Designing a minibinder against a bacterial TIR domain

The surface covered by this binder, on a bacterial TIR domain-containing protein, centred on a helix with an exposed phenylalanine. Beside it lay a loop offering backbone hydrogen bonds, a tryptophan and the acidic start of another helix. All structures and binding outcomes here were computed, and none was measured.

Target sequence: MARVFISFAMEDRNLRDFLVGQKRNARTQIDFTDYSVKEPWSSSWKTNCRQRIKSCRGMIGIVTPNTPKADGQLWELKCAIEEGVPLMLIHGYSAPERKLATLPSVISGRQVNLWTEDNVVSFLNRLG

Starting binder, 63 residues: DFYKFSLEMVKEKAKNGSPKLKRALEKVERYYNEVIAKNPRPSKKQRAEIMKLFQDFFEVLQQ

Predicted starting complex, target first:
Amino acid sequence: MARVFISFAMEDRNLRDFLVGQKRNARTQIDFTDYSVKEPWSSSWKTNCRQRIKSCRGMIGIVTPNTPKADGQLWELKCAIEEGVPLMLIHGYSAPERKLATLPSVISGRQVNLWTEDNVVSFLNRLG
Amino acid sequence: DFYKFSLEMVKEKAKNGSPKLKRALEKVERYYNEVIAKNPRPSKKQRAEIMKLFQDFFEVLQQ
């Protein structure tokens, strides 16, 4: 079972729970362990977070209008990129007006995918 | 069933919600009952549609 880190803004916890619940869909081959843990923002948080991310085979980042102000999420995304952990970004919301016109600098130039079963399964399959 | 589990979760979240949130729930529930629940193997299009309806619900909930 591939260990996957789910990166999300605290305000979007319901979306994270929804994503984790998708592994209950018997029609998909989604099989991952949510290895993300939300801890208080502290001096030791970054060290623990980096070790957890390094141990994951990949990261899924849920991008919403909350993302630009979510310092913890932005740090997680930067960490995965620095450590070479495969990263897939997905739009948390389907409405065009909820898709960021300008991405935060840490993920600038990266594609944010539509949140579909096929896109998530394809990413997980590439992780092996 | 993921969609049934998800429907129960959003029903609880909408229990004391605004009329707008309850309308968003109704769209999810209707599509689930009329399309997803009647089809043991929903198409990719059908799965994408209910996914969109759930995302619409969560968007309203976050507001």
């Amino acid at each position: 079972m591939a260990r996957v880190f789910i990166s999300f803004a605290m305000e979007d916890r319901n979306l994270r729970d929804f994503l984790v619940g998708q592994k209950r869909n018997a029609r998909t081959q989604i099989d991952f362990t949510d290895y993300s843990v939300k801890e208080p923002w502290s001096s030791s948080w970054k060290t623990n977070c980096r070790q957890r991310i390094k141990s994951c085979r990949g990261m899924i980042g849920i991008v919403t209008p909350n993302t630009p102000k979510a310092d913890g999420q932005l740090w997680e995304l930067k960490c995965a990129i620095e450590e070479g952990v495969p990263l897939m970004l997905i739009h948390g919301y389907s409405a065009p007006e909820r898709k960021l016109a300008t991405l935060p600098s840490v993920i600038s130039g990266r594609q944010v995918n539509l949140w579909t079963e096929d896109n998530v399964v394809s990413f997980l399959n590439r992780l092996g | 069933d993921f969609y049934k589990f998800s429907l129960e979760m959003v029903k609880e979240k909408a229990k004391n919600g605004s009329p707008k949130l309850k309308r968003a729930l109704e769209k999810v529930e209707r599509y689930y009952n009329e399309v997803i629940a009647k089809n043991p193997r929903p198409s990719k299009k059908q799965r994408a549609e209910i996914m969109k309806l759930f995302q619409d619900f969560f968007e309203v909930l976050q507001q």

The binder used its first and third helices. Its Ser6, Met51, Phe54 and Phe58 surrounded target Phe18, while its Arg47 and Glu59 formed salt bridges with target Glu117 and Arg98, respectively. Each round mutated the best design so far and was judged against it.

Round 1 was F54V/Q55Y. Binder Phe54 had rested on target Phe18, and binder Gln55 had touched target Tyr93 and hydrogen-bonded to the backbone of His91 and Gly92. Predicted affinity fell sharply, and the starting design stayed. The variant could not be placed reliably on the target. A bulky tyrosine may have been unable to reproduce glutamine's backbone bonds, though the two mutations were not separated.

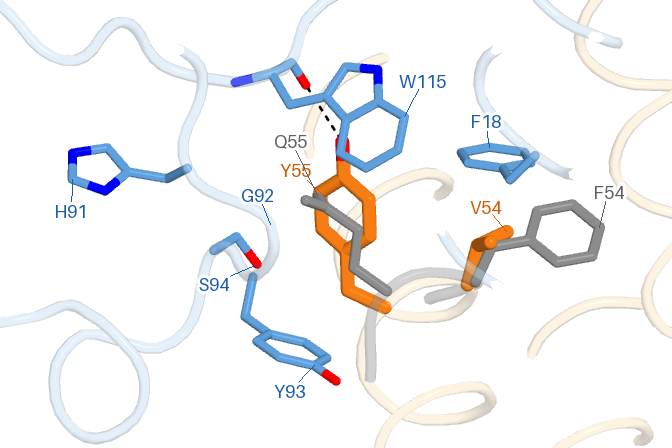
F54V/Q55Y, with old side chains in gray, new ones in orange and target residues, including Phe18, His91, Gly92 and Tyr93, in blue. Dashes in these pictures mark polar contacts in a single prediction; a bond that most other predictions lack is treated as absent in the text.

Round 2, F58K, replaced a binder ring lying against target Asn14, Leu15 and Phe18. With this mutation, binding was expected to be far poorer, and it was dropped. No dependable binding geometry emerged, probably because a charged amine is costly to bury in a largely nonpolar patch.

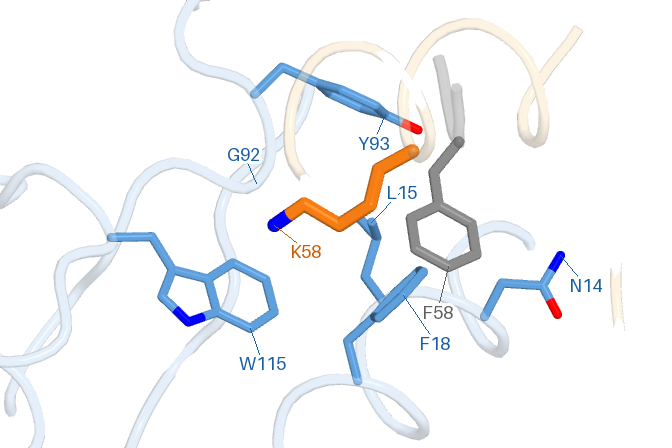
F58K beside target Asn14, Leu15 and Phe18.

Round 3, E26A, changed a glutamate on the binder's second helix that had no lasting contact with the target. The variant looked neither better nor worse in the prediction and was not kept. The alanine also stayed clear of the target. Elsewhere, binder Lys13 gained a salt bridge to target Asp17 and binder Gln62 a hydrogen bond to target Tyr93, without evident benefit.

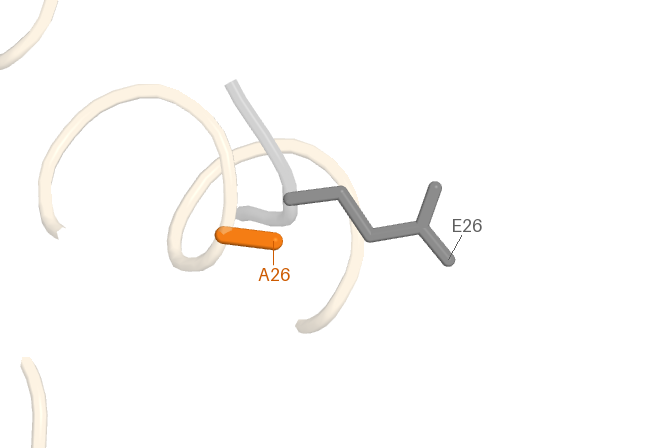
E26A, with no target residue near enough to draw.

Round 4, R41H, altered a binder loop arginine that did not engage the target. Modelled binding was essentially unaffected, so the starting design remained. The histidine found no regular partner either, which presumably explained the indifference.

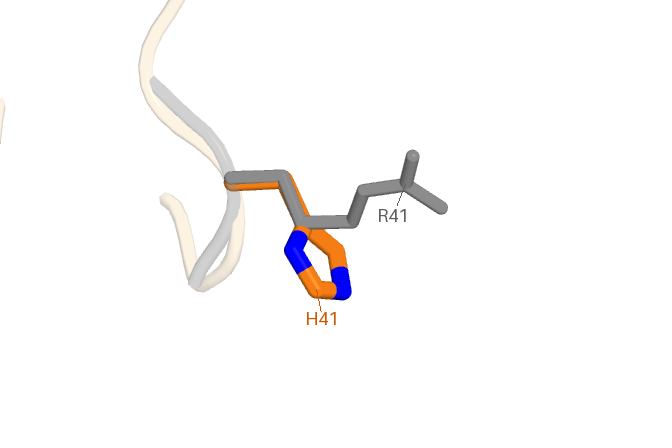
R41H, with the old binder overlaid on the new pose and no target residue close enough to show.

Round 5 was F5N/F54S. Binder Phe5 had made no consistent target contact, whereas Phe54 had lain against target Phe18. Computed affinity increased, and this became the best design so far. The new Asn5 met target Arg24, and Ser54 still touched target Phe18. Binder Phe2 reached target Glu117, and the bonds seen in round 3 returned. A polar residue at position 5 may have suited this polar rim, but neither mutation could be credited alone.

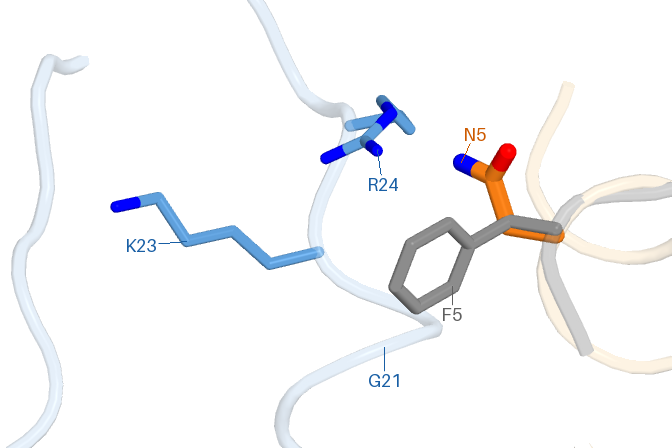
F5N near target Gly21, Lys23 and Arg24, with the old binder overlaid on the new pose.

Round 6 was D1E/F58N. Binder Asp1 had only grazed target Arg24, while binder Phe58 had covered target Asn14, Leu15 and Phe18. Predicted affinity decreased steeply, and the pair was discarded. The binder no longer had a credible placement. Loss of the nonpolar ring seemed the likelier cause, since F58K alone had behaved similarly.

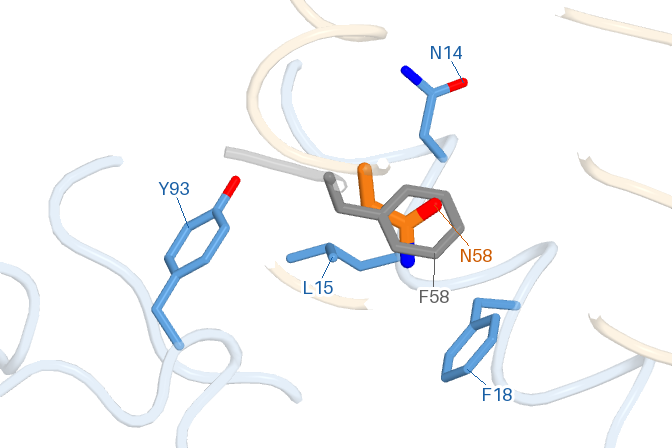
F58N beside target Asn14, Leu15, Phe18 and Tyr93.

Round 7 was M9R/K13E. Binder Met9 had lain across target Asp17, Phe18 and Gly21, and binder Lys13 had bonded to target Asn14 and Asp17. Binding was expected to be poorer, and neither mutation was retained. Arg9 took over the hydrogen bond and salt bridge but gave up methionine's packing, while Glu13 hardly reached target Asn14. Binder Tyr3 also lost a hydrogen bond to target Glu117. Relocating the positive charge apparently did not repay these losses.

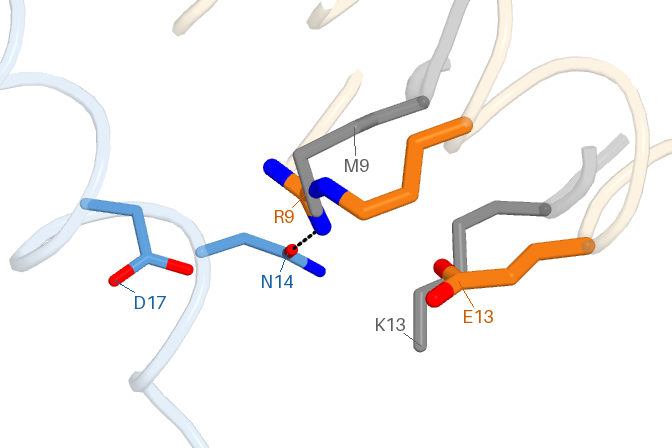
M9R/K13E near target Asn14 and Asp17, with the old binder overlaid on the new pose.

Round 8, M9S/K52E, changed that same methionine along with binder Lys52, which had leaned on target Ser94. The variant looked like a much weaker binder in the prediction and was set aside. Neither new residue held a contact, the binder shifted, and its Ser6 left target Phe18. Serine was probably too short to replace methionine's packing, although the charge reversal may have contributed.

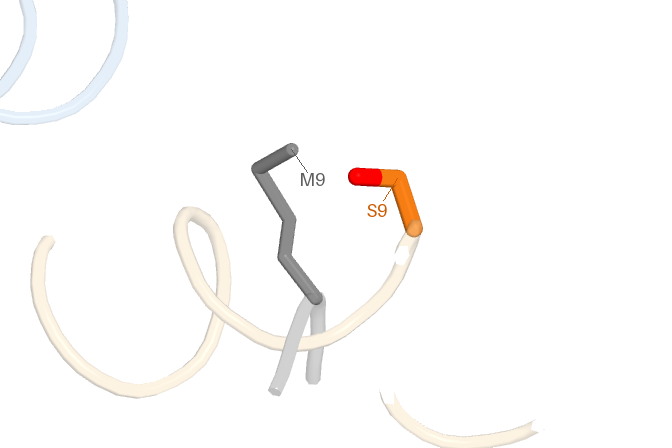
M9S, with the old binder overlaid on the new pose and no target residue within drawing range.

Round 9, S54M, replaced the binder serine touching target Phe18. Modelled binding improved, and the mutation was carried forward. Met54 contacted the same ring, now joined by binder Val10. Binder Asn5 and Gln55 gained hydrogen bonds to target Asn25 and Ser94, respectively, although the salt bridge to target Asp17 disappeared. A flexible, nonpolar side chain probably covered the ring better than serine had.

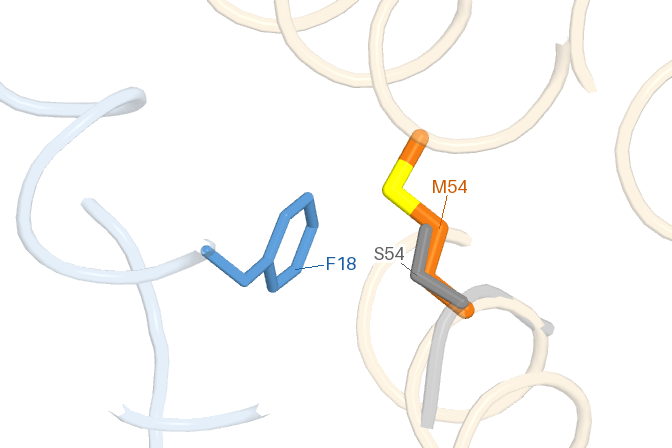
S54M beside target Phe18.

Round 10, F2W, changed a binder ring sitting against target Gln22 and Glu117. Affinity was predicted to increase, making this the best design so far. Trp2 kept both contacts and added target Val120. The larger indole appeared to span the space between the two target helices more fully.

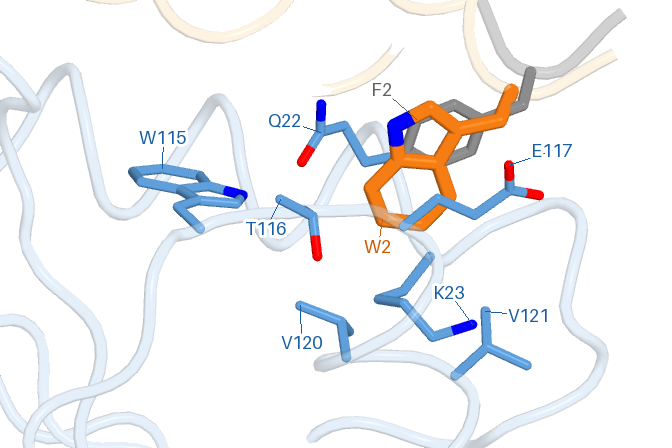
F2W among target Gln22, Lys23, Glu117 and Val120.

Round 11 was S6Q/Q62A. Binder Ser6 had touched target Phe18 and hydrogen-bonded to Gln22, while binder Gln62 had bonded to target Tyr93 and the Glu11 backbone. Computed affinity dropped greatly, and the pair was rejected. Gln6 bonded to the backbone of target Phe18 instead of to Gln22, Ala62 merely brushed target Tyr93, and binder Trp2 lost target Val120. The longer residue at position 6 may have crowded a close approach between helices.

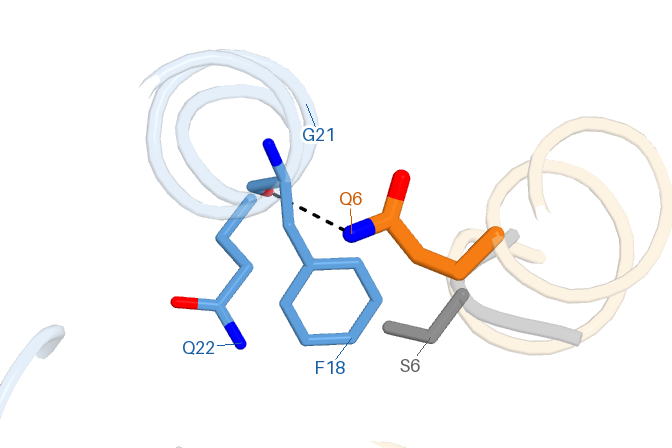
S6Q beside target Phe18, Gly21 and Gln22.

Round 12 was W2S/N5E. Binder Trp2 had contacted target Gln22, Glu117 and Val120, and binder Asn5 had hydrogen-bonded to the backbone of target Gly21. Binding was expected to be much poorer, so neither mutation was kept. Both new residues were disengaged, and binder Ser6 and Met9 lost contacts with target Gln22. Removing the indole probably loosened the first helix, and glutamate's side chain could not donate a hydrogen bond as asparagine's could.

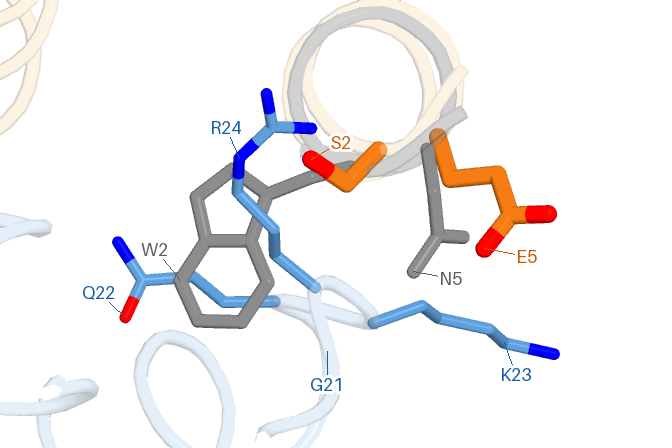
W2S/N5E near target Gly21 through Arg24, with the old binder overlaid on the new pose.

Round 13, V10L, lengthened a binder side chain resting on target Phe18. The variant looked about equal in predicted binding, and valine stayed. Leu10 touched the same ring, while binder Met9 lost target Gln22. The position seemed to accommodate either aliphatic residue.

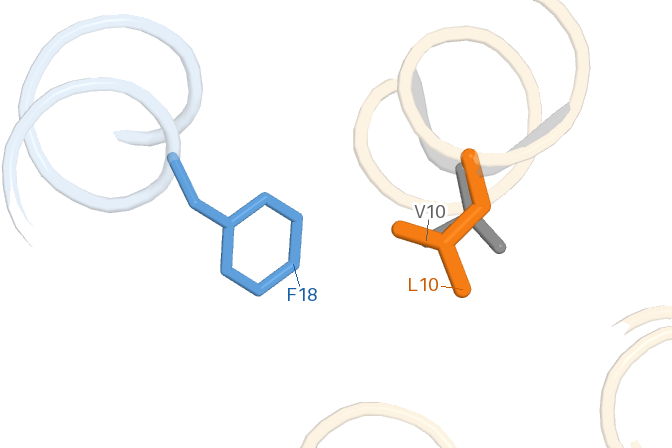
V10L beside target Phe18.

Round 14 was R47M/Q62R. Binder Arg47 had by now paired with target Asp118, and binder Gln62 had its bonds to target Glu11 and Tyr93. Modelled binding suffered, and the pair was dropped. Met47 scarcely reached target Asp118, and Arg62 only skimmed target Glu11, Asp12, Asn66 and Tyr93. Binder Tyr3 also lost its bond to target Glu117. A weaker hold on the acidic helix was a plausible cause, though not an isolated one.

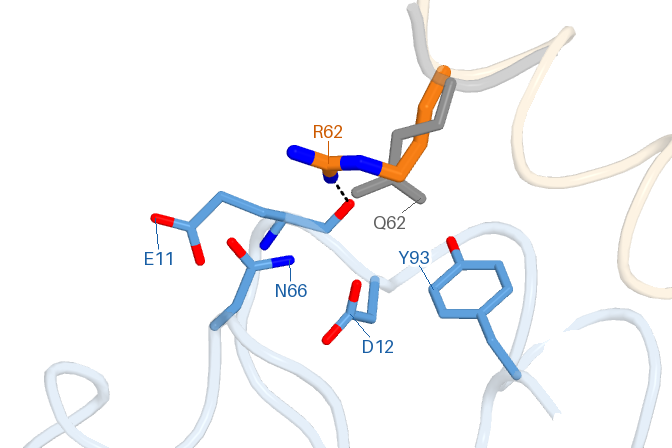
Q62R near target Glu11, Asp12, Asn66 and Tyr93.

Round 15, W2P, replaced the binder indole lying against target Gln22, Glu117 and Val120. Affinity was predicted to fall heavily, and tryptophan stayed. Pro2 touched only target Lys23, and binder Asn5 and Ser6 lost their hydrogen bonds to the target. This single mutation suggested that the large ring helped seat its neighbours.

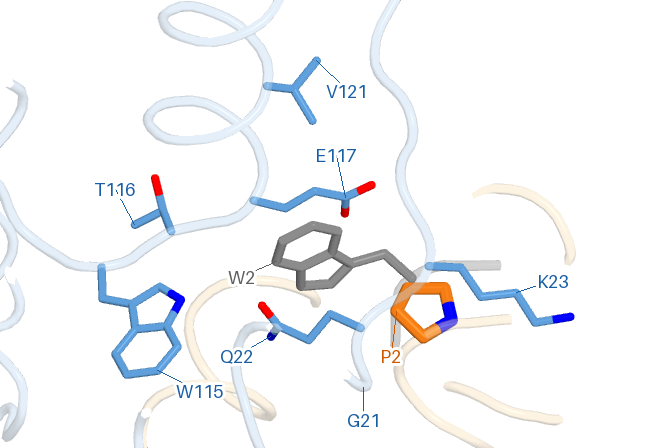
W2P among target Gln22, Lys23 and Glu117.

Round 16 was K52Q/F58M. Binder Lys52 had touched target Ser94, and binder Phe58 had covered target Asn14, Leu15 and Phe18. The variant looked like a weaker binder in the prediction and was not adopted. Met58 kept the ring's partners, but Gln52 barely reached target Ser94, and binder Gln55 lost its bond there. Methionine perhaps preserved the nonpolar character without matching the ring's shape.

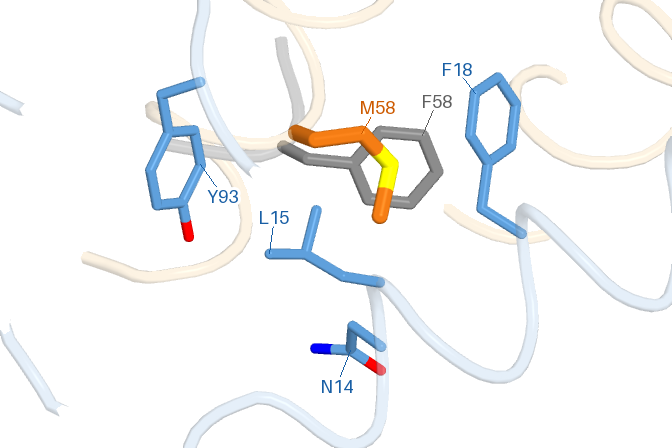
F58M beside target Asn14, Leu15, Phe18 and Tyr93.

Round 17 was W2K/Y3L. Binder Trp2 had spanned target Gln22, Glu117 and Val120, and binder Tyr3 had both packed against and hydrogen-bonded to that glutamate. Computed affinity decreased sharply, and both mutations were discarded. Lys2 only grazed target Gln22 and Arg24, forming no salt bridge with Glu117, and Leu3 held no contact. The first helix again lost hydrogen bonds, suggesting that charge could not substitute for aromatic packing.

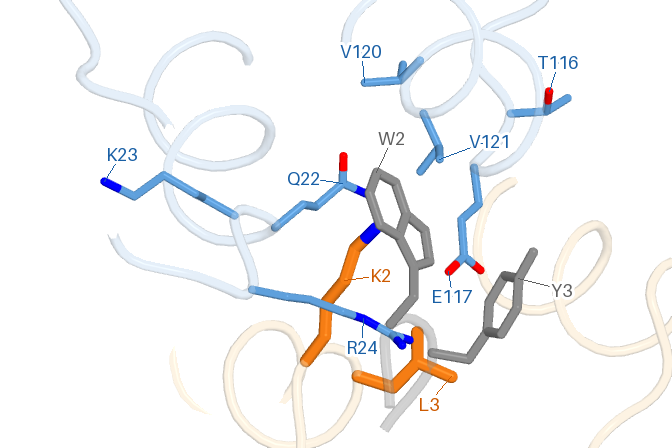
W2K/Y3L near target Gln22, Arg24, Glu117 and Val120.

Round 18 was K52A/Q62S. Binder Lys52 had rested on target Ser94, and binder Gln62 had bonded to target Glu11 and Tyr93. Binding was expected to be better, and this became the best design so far. Ala52 and Ser62 made only glancing contact with target Ser94 and Tyr93, respectively, and binder Gln55 lost its bond to that serine. The contacts did not explain the gain.

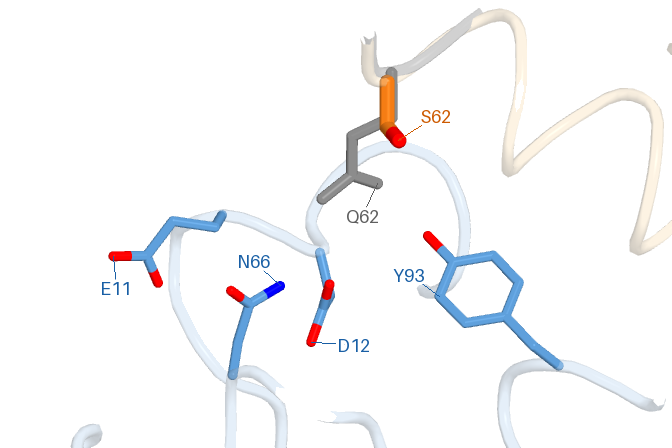
Q62S near target Glu11, Asp12, Asn66 and Tyr93.

Round 19, S6V, replaced the binder serine that touched target Phe18 and hydrogen-bonded to Gln22. Modelled binding suffered severely, and serine stayed. Val6 packed against target Phe18, Gly21 and Gln22 but lacked the hydrogen bond, and binder Asn5 and Met9 lost their hold on target Gly21. Together with round 11, this suggested a tight site suited to a small hydroxyl side chain.

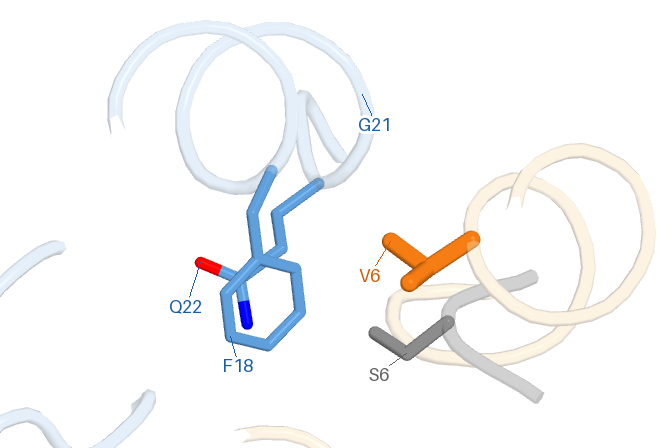
S6V beside target Phe18, Gly21 and Gln22.

The best design overall came from round 18. It carried F2W/F5N/K52A/F54M/Q62S relative to the start and was predicted to bind far better, with a confidently modelled interface.

Final binder: DWYKNSLEMVKEKAKNGSPKLKRALEKVERYYNEVIAKNPRPSKKQRAEIMALMQDFFEVLSQ

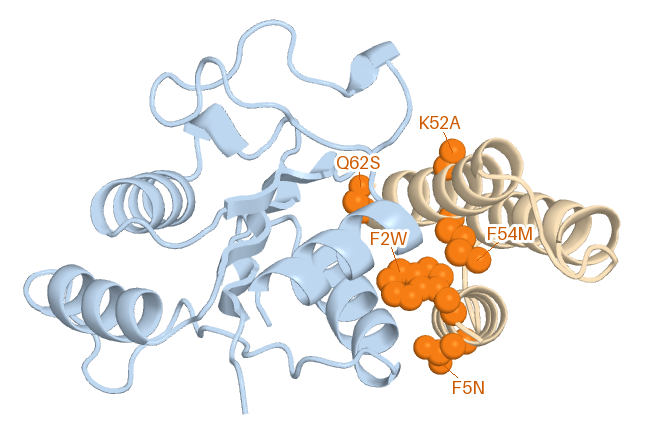
The whole final complex, with the target in pale blue, the binder in pale orange and side chains that differ from the start as orange spheres.

The predictions favored a nonpolar enclosure for target Phe18, built from binder Met9, Met54, Phe58 and either valine or leucine at position 10. They also favored tryptophan at binder position 2, reaching from target Gln22 to Val120, and a small serine at position 6, bonded to target Gln22. Around this core, the best design used Asn5 and Gln55 to bond to the target backbone, and Tyr3, Lys13, Arg47 and Glu59 to meet target Glu117, Asn14, Asp118 and Arg98, respectively, though none of these was tested alone. Small residues at binder positions 52 and 62 were favored as a pair. The changes to avoid were charged or polar replacements for binder Phe58, bulkier residues at position 6, nonaromatic residues at position 2 and, on the evidence of paired mutations only, polar replacements for binder Met9.